Nanobody mutations against a Cytobacillus heavy-metal-associated domain

The target was a heavy-metal-associated domain-containing protein from Cytobacillus.

Target sequence: MSETTLHIKGMTCEKCVEAIENSLLAINGVERALVDLNEETAVVQYDQNQVKEQQLKDAVQNTGYQLGQ

Starting nanobody, numbered sequentially along the chain: QVQLVESGGGLVQAGGTLKLSCAASGSIEDFHRMAWYRQAPGKQRELVASIYKLGSTSYADSVKGRFTISKDNAENTLYLRMNSLKPEDTAVYYCKALDQEDKLYEDYWGQGTQVTVSS

In silico complex, binder last:
């Protein structure tokens, strides 16, 4: 089980949080996804044998938000 | 510590309806998120539906339009109403709750209830 923190630009509302969490949690092997609106982060816990970090990044970008550094 | 107990599973013919319940031993009102997962034999556990503290919901594509997640804070119970059931819905269904307090979080899982849909 691995954990990564994604930085997400432009999160301004509670609906953004839910959209991003739902997109990440839909990936089989993602155990937990918690978005913090104030810190503009998503902390993701996932099984690295099932999920690669690029899949997490793609899921966030498919919601329409840009990743930061 | 909160305990979650699922009920309402069983054997049903395709096209049928079931309503699953997940009874919590404590208050569910402050949970960040509650969800239903399912696991068929030999397959990975997958997210079916989720409901947020304030009531917004999300569904897996495979169940949209057929399943409805809901909760009753006064009864401390999460529900999953399943309509138009298909054999591919056959699985053990698990209730999950995520309790978040600041930067601390706890996952609670039920033990599961079997749903079997015959053709």

All structures and binding effects described here were computed rather than measured.

Round 1. The first mutation was Ser58Thr in the nanobody's CDR2, where the serine rested against Asn22 on a target helix. The modelled interaction got weaker. No reliable binding pose emerged, so the cause was uncertain, though branching so near the backbone may have fitted poorly. The starting design remained the parent sequence.

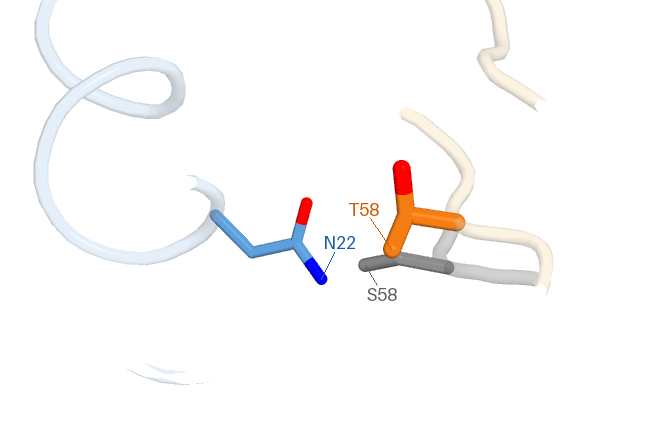
Ser58Thr beside target Asn22, with the old side chain gray, the new one orange and target residues blue. Throughout, dashed lines are the polar contacts of just the one model drawn; the text counts only contacts that most of the models share.

Round 2. Asp107Asn changed a CDR3 residue that formed a salt bridge with Arg32 on a target strand. The mutation was predicted to diminish binding and was dropped. The variant could not be placed with confidence, but asparagine keeps roughly the shape of aspartate without its charge, which suggested that the charge mattered.

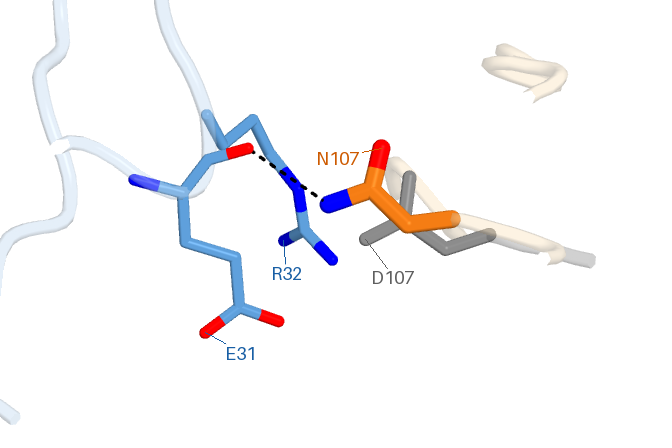
Asp107Asn with target Glu31 and Arg32.

Round 3. In CDR1, Arg33Lys replaced a side chain that hydrogen-bonded to the target's Asn22 and lay against Leu25. This variant was predicted to bind more weakly and was set aside. Its pose was uncertain, but positive charge alone was evidently not enough; lysine may have lacked the breadth of arginine's flat guanidinium group.

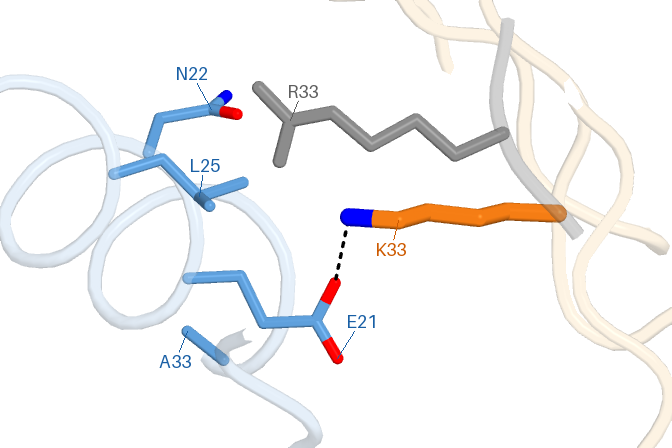
Arg33Lys with target Glu21, Asn22, Leu25 and Ala33.

Round 4. Arg33Tyr put an aromatic ring in place of the same arginine, the partner of target Asn22 and Leu25. Predicted binding was essentially unchanged, and the parent sequence was retained. Tyrosine lost the hydrogen bond but still packed against Leu25. Taken with the lysine result, this suggested that a broad, flat group covering Leu25 counted for more than charge.

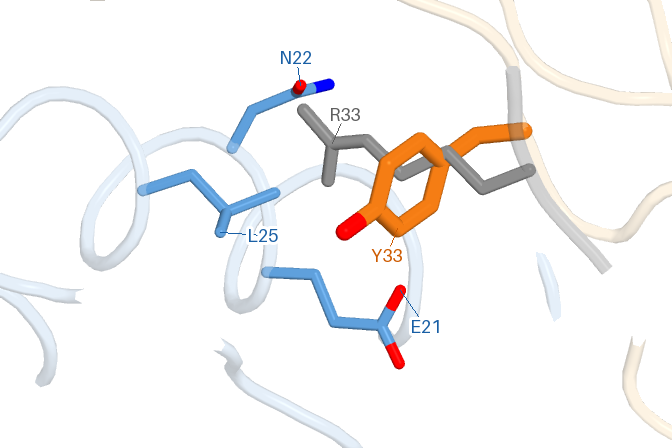
Arg33Tyr with target Glu21, Asn22 and Leu25.

Round 5. Leu98Phe, Glu101Ile and Lys103Arg were made together in CDR3. Leu98 had packed against the target's Leu34, Glu101 had no lasting contact, and Lys103 had paired with target Asp36. The combination was expected to reduce affinity and was not kept. With no trustworthy pose, the loss could not be traced to any one mutation.

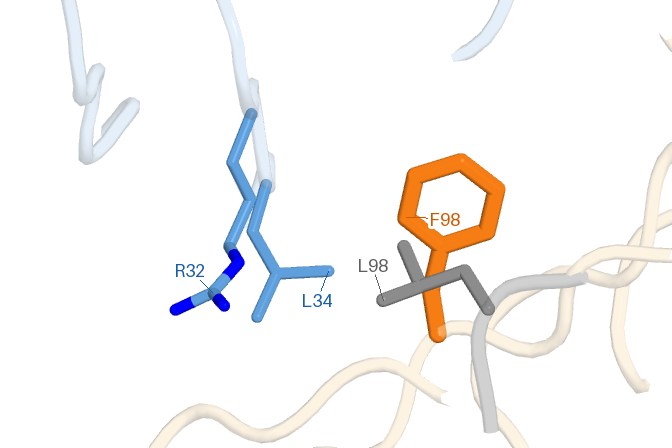
Leu98Phe with target Arg32 and Leu34.

Round 6. Ser50Thr, Tyr52Lys and Ser58Ala altered CDR2. On the target helix, Ser50 had hydrogen-bonded to Asn22 and Ser58 had leaned on it, while Tyr52 had packed against Glu18 and Glu21 and hydrogen-bonded to the latter. The modelled interaction weakened, leaving the parent sequence in place. Lysine might seem a natural partner for those glutamates, but the variant had no dependable pose, and the result went unexplained.

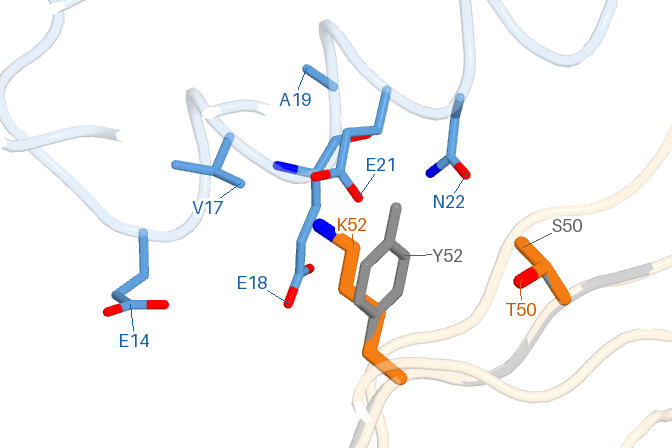
Tyr52Lys and Ser50Thr, overlaid on the parent's pose, with target Glu14, Val17, Glu18, Ala19, Glu21 and Asn22.

Round 7. Tyr52Ala, Ser58Leu and Lys103Arg changed the residues that touched target Glu18 and Glu21, Asn22, and Asp36, respectively. Together they were predicted to boost binding greatly, and this variant became the parent sequence. Ala52 kept only the Glu18 contact, Leu58 spread across Asn22, Leu25 and Ala26, and Arg103 paired with Glu39. The nanobody's Leu54 now lay against target Glu14 and Lys15, with a backbone hydrogen bond to Lys15, while its Leu47 and Ser50 lost their contacts with Leu25 and Asn22. Plausibly the smaller residue at 52 let CDR2 settle differently while Leu58 covered a nonpolar patch, though the contributions could not be separated.

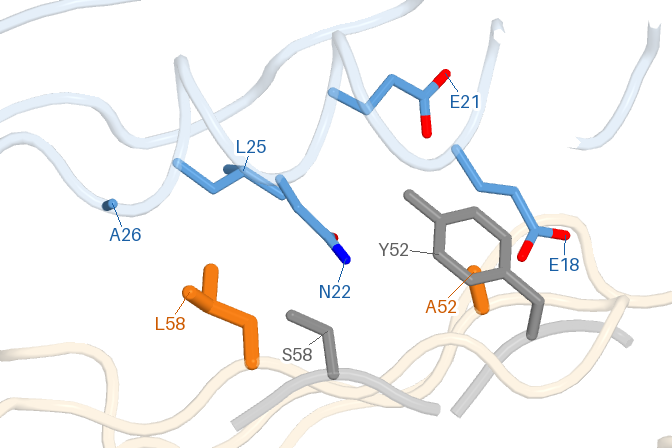
Tyr52Ala and Ser58Leu with target Glu18, Glu21, Asn22, Leu25 and Ala26.

Round 8. Lys53Asn, Thr57Ile and Leu58Phe all fell in CDR2. Lys53 had made a backbone hydrogen bond with target Glu18, Thr57 had only grazed Asn22, and Leu58 had covered Asn22, Leu25 and Ala26. The variant was predicted to bind much more weakly and was discarded. Asn53 and Ile57 behaved like their predecessors, but Phe58 missed Leu25. The nanobody's Leu54 and Ser56 both lost hold of target Lys15, although Ser56 gained a hydrogen bond to Asn22. The loop may have shifted on the helix, with no single mutation clearly responsible.

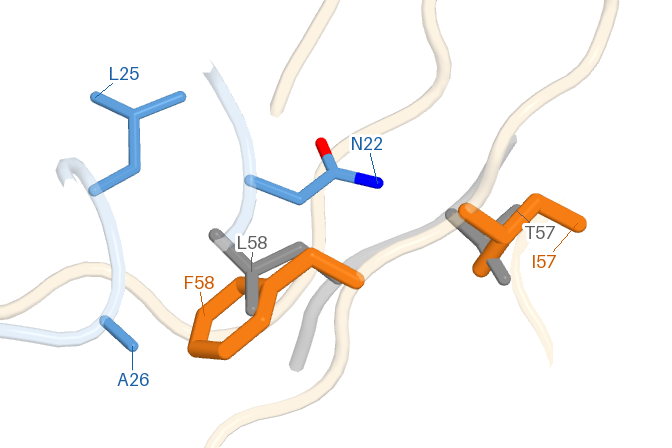
Leu58Phe and Thr57Ile with target Asn22, Leu25 and Ala26.

Round 9. Arg33Lys was combined with Leu98Val and Asp107Ile. Arg33 by now formed a salt bridge with target Glu21 besides touching Asn22 and Leu25; Leu98 packed against Leu34, and Asp107 paired with Arg32. The modelled interaction got far weaker, so none of these was kept. No convincing pose was found, but the result was consistent with the earlier losses from lysine at 33 and from removing the charge at 107.

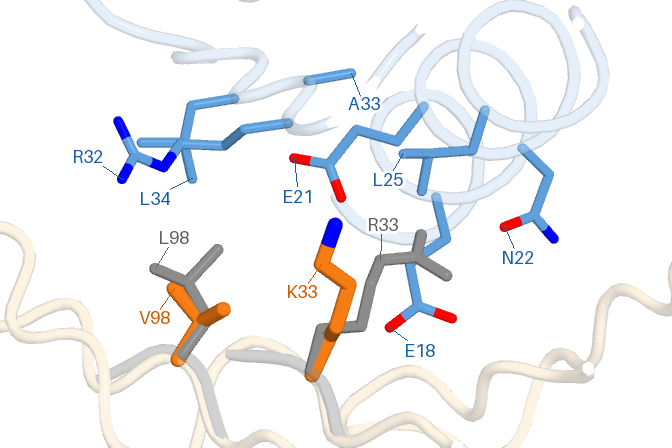
Arg33Lys and Leu98Val, overlaid on the parent's pose, with target Glu18, Glu21, Asn22, Leu25, Arg32, Ala33 and Leu34.

Round 10. Lys53Arg, Gly55Asp and Ser56Thr reworked the tip of CDR2. Lys53 had its backbone hydrogen bond to target Glu18, Gly55 brushed Lys15 and Glu18, and Ser56 hydrogen-bonded to both and packed against Glu18. The set was expected to enhance affinity and was carried forward. Arg53 kept the backbone bond and added a salt bridge to Glu14, Asp55 made only glancing contact with Glu18, and Thr56 preserved the serine's hold on Glu18. The new charge pair at this acidic end of the helix was a plausible source of the gain, but was never tested alone.

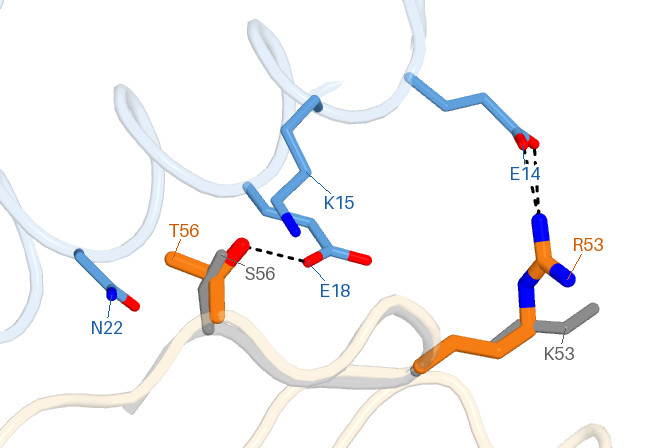
Ser56Thr and Lys53Arg with target Glu14, Lys15, Glu18 and Asn22.

Round 11. Gln100Leu changed a CDR3 residue that had touched target Leu34 in the starting design but no longer made a consistent contact. The modelled interaction got stronger, and the mutation joined the parent sequence. Leu100 packed against Leu34, taking over from the nanobody's Leu98, and its Tyr105 gained a hydrogen bond to target Gln45. A nonpolar side chain probably shielded this exposed leucine better than a polar amide could.

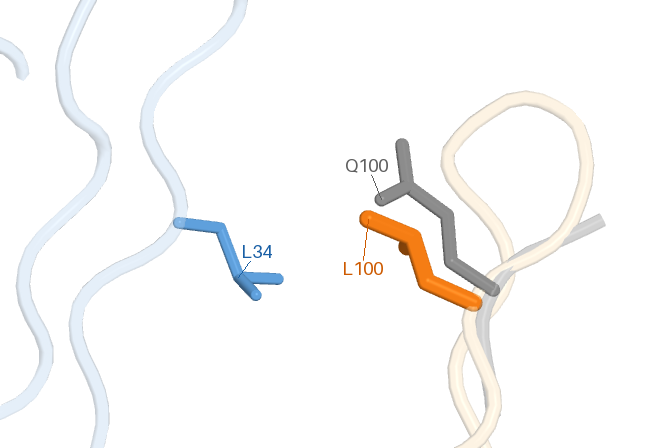
Gln100Leu with target Leu34.

Round 12. Tyr105His replaced a CDR3 ring that packed against target Arg32 and Leu34 and hydrogen-bonded to Arg32 and Gln45. It was predicted to diminish binding and was not adopted. His105 retained only the Leu34 contact, probably because it was too short to span these strand residues. A like-charge approach between the nanobody's Lys96 and target Arg32 also disappeared, evidently without making up the loss.

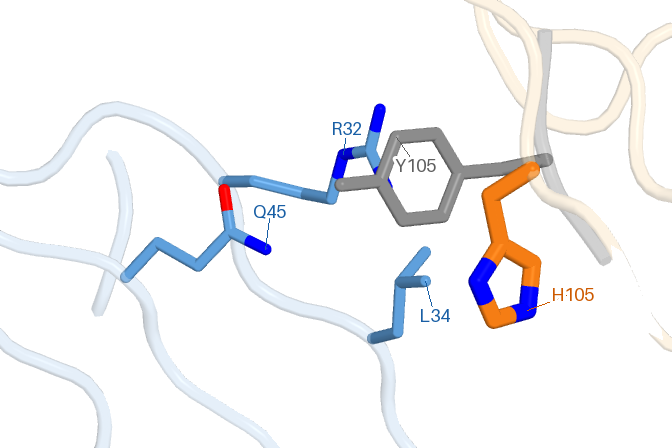
Tyr105His with target Arg32, Leu34 and Gln45.

Round 13. Leu54Ser, Leu98Asp and Tyr105Asp came next. Leu54 had packed against target Glu14, Lys15 and Glu18, with backbone hydrogen bonds to the last two. Leu98 had only skimmed Arg32 and Leu34, whereas Tyr105 engaged both, along with Gln45. The variant was expected to reduce affinity sharply and was abandoned. It had no reliable pose, but swapping large side chains for small polar ones probably removed packing on both the helix and the strands.

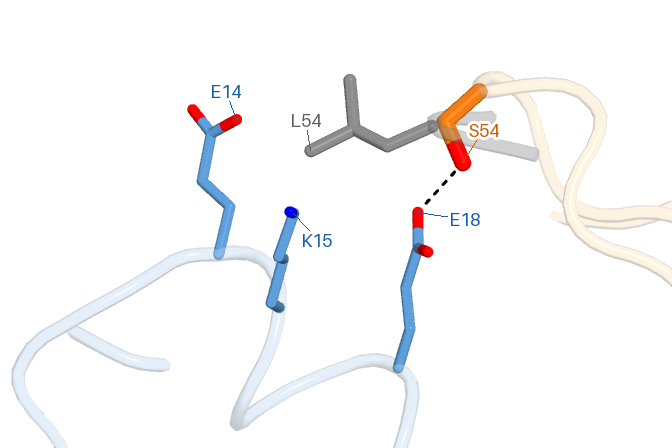
Leu54Ser with target Glu14, Lys15 and Glu18.

Round 14. Leu54Tyr, Thr57Gly and Tyr105Gly were tested together. Leu54 had lain across target Glu14, Lys15 and Glu18, Thr57 had a backbone hydrogen bond to Asn22, and Tyr105 had spanned Arg32, Leu34 and Gln45. This design was predicted to bind far more weakly, and the parent sequence stood. The backbone bonds at 54 and 57 survived, but Tyr54 no longer packed against Lys15, and Gly105 made no lasting contact. The Arg53 salt bridge to Glu14, the Thr56 hydrogen bond to Lys15 and Leu58's packing on Ala26 also went, while the nanobody's His32 picked up Leu34. Losing the ring at 105 and disturbing CDR2 may both have contributed.

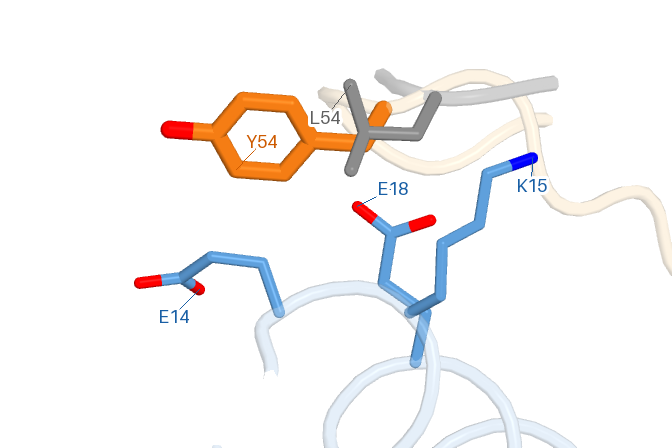
Leu54Tyr with target Glu14, Lys15 and Glu18.

Round 15. Leu58Tyr enlarged the CDR2 side chain that covered target Asn22, Leu25 and Ala26. The modelled interaction became weaker, and leucine stayed. Like phenylalanine before it, Tyr58 touched Asn22 and Ala26 but missed Leu25, and new packing between the nanobody's Leu98 and target Arg32 did not compensate. A rigid ring apparently followed this helical surface less well than leucine did.

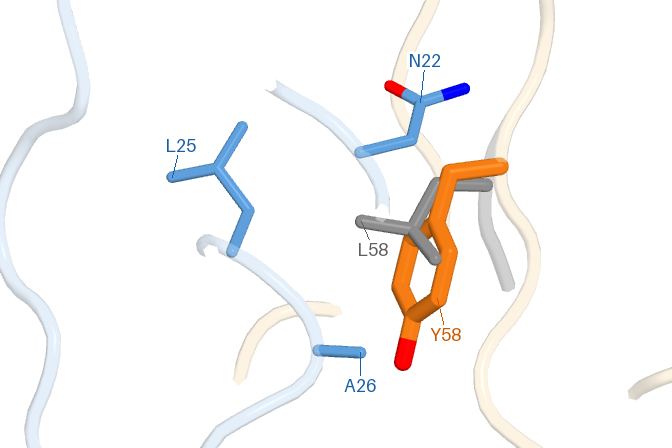
Leu58Tyr with target Asn22, Leu25 and Ala26.

Round 16. Tyr105Phe removed the hydroxyl from the residue that hydrogen-bonded to target Arg32 and Gln45 and packed against Arg32 and Leu34. The variant was predicted to bind more weakly and was not kept. Phe105 preserved the packing but lost the hydrogen bonds, which suggested that the hydroxyl contributed in its own right.

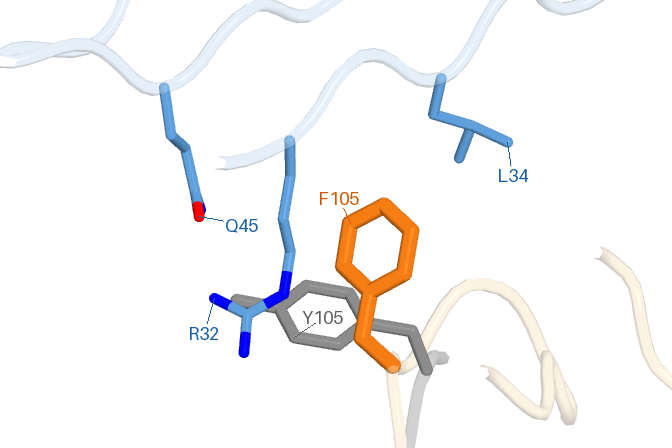
Tyr105Phe with target Arg32, Leu34 and Gln45.

The best design was the parent sequence from round 11, carrying Tyr52Ala, Lys53Arg, Gly55Asp, Ser56Thr, Ser58Leu, Gln100Leu and Lys103Arg. It had a confidently modelled interface and was predicted to bind far more tightly than the starting nanobody.

Final sequence: QVQLVESGGGLVQAGGTLKLSCAASGSIEDFHRMAWYRQAPGKQRELVASIARLDTTLYADSVKGRFTISKDNAENTLYLRMNSLKPEDTAVYYCKALDLEDRLYEDYWGQGTQVTVSS

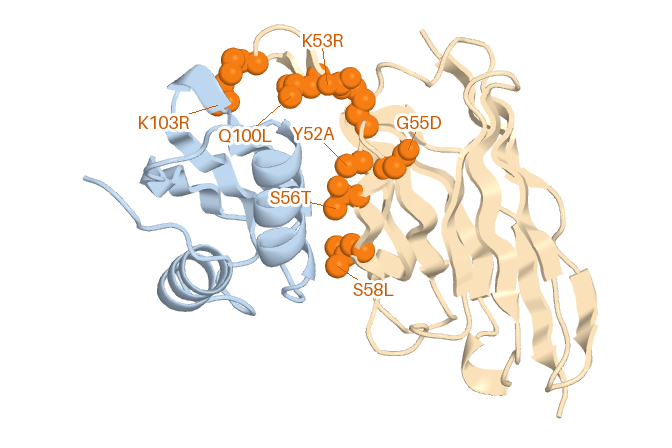
The final complex, with the target pale blue, the nanobody pale orange and side chains that differ from the start as orange spheres.

The predictions favored a binder that held both the target's helix and its neighboring strands. Along the helix, the preferred CDR2 had a small Ala52, Arg53 paired with Glu14, Leu54 and Thr56 against Lys15 and Glu18, and Leu58 over Asn22, Leu25 and Ala26, although most of these arrived or were tested in combination. In CDR1, His32 hydrogen-bonded to Glu21, and position 33 suited a broad side chain against Leu25, either arginine or, in the starting design, tyrosine.

On the strands, the models favored nonpolar Leu100 against Leu34, negatively charged Asp107 against Arg32, and Tyr105 with both its ring and its hydroxyl. Arg103 paired with Asp36 in the final model, but its own benefit was not established. The predictions argued against lysine at 33, threonine or an aromatic ring at 58, loss of the charge at 107, and any of the replacements tried for Tyr105.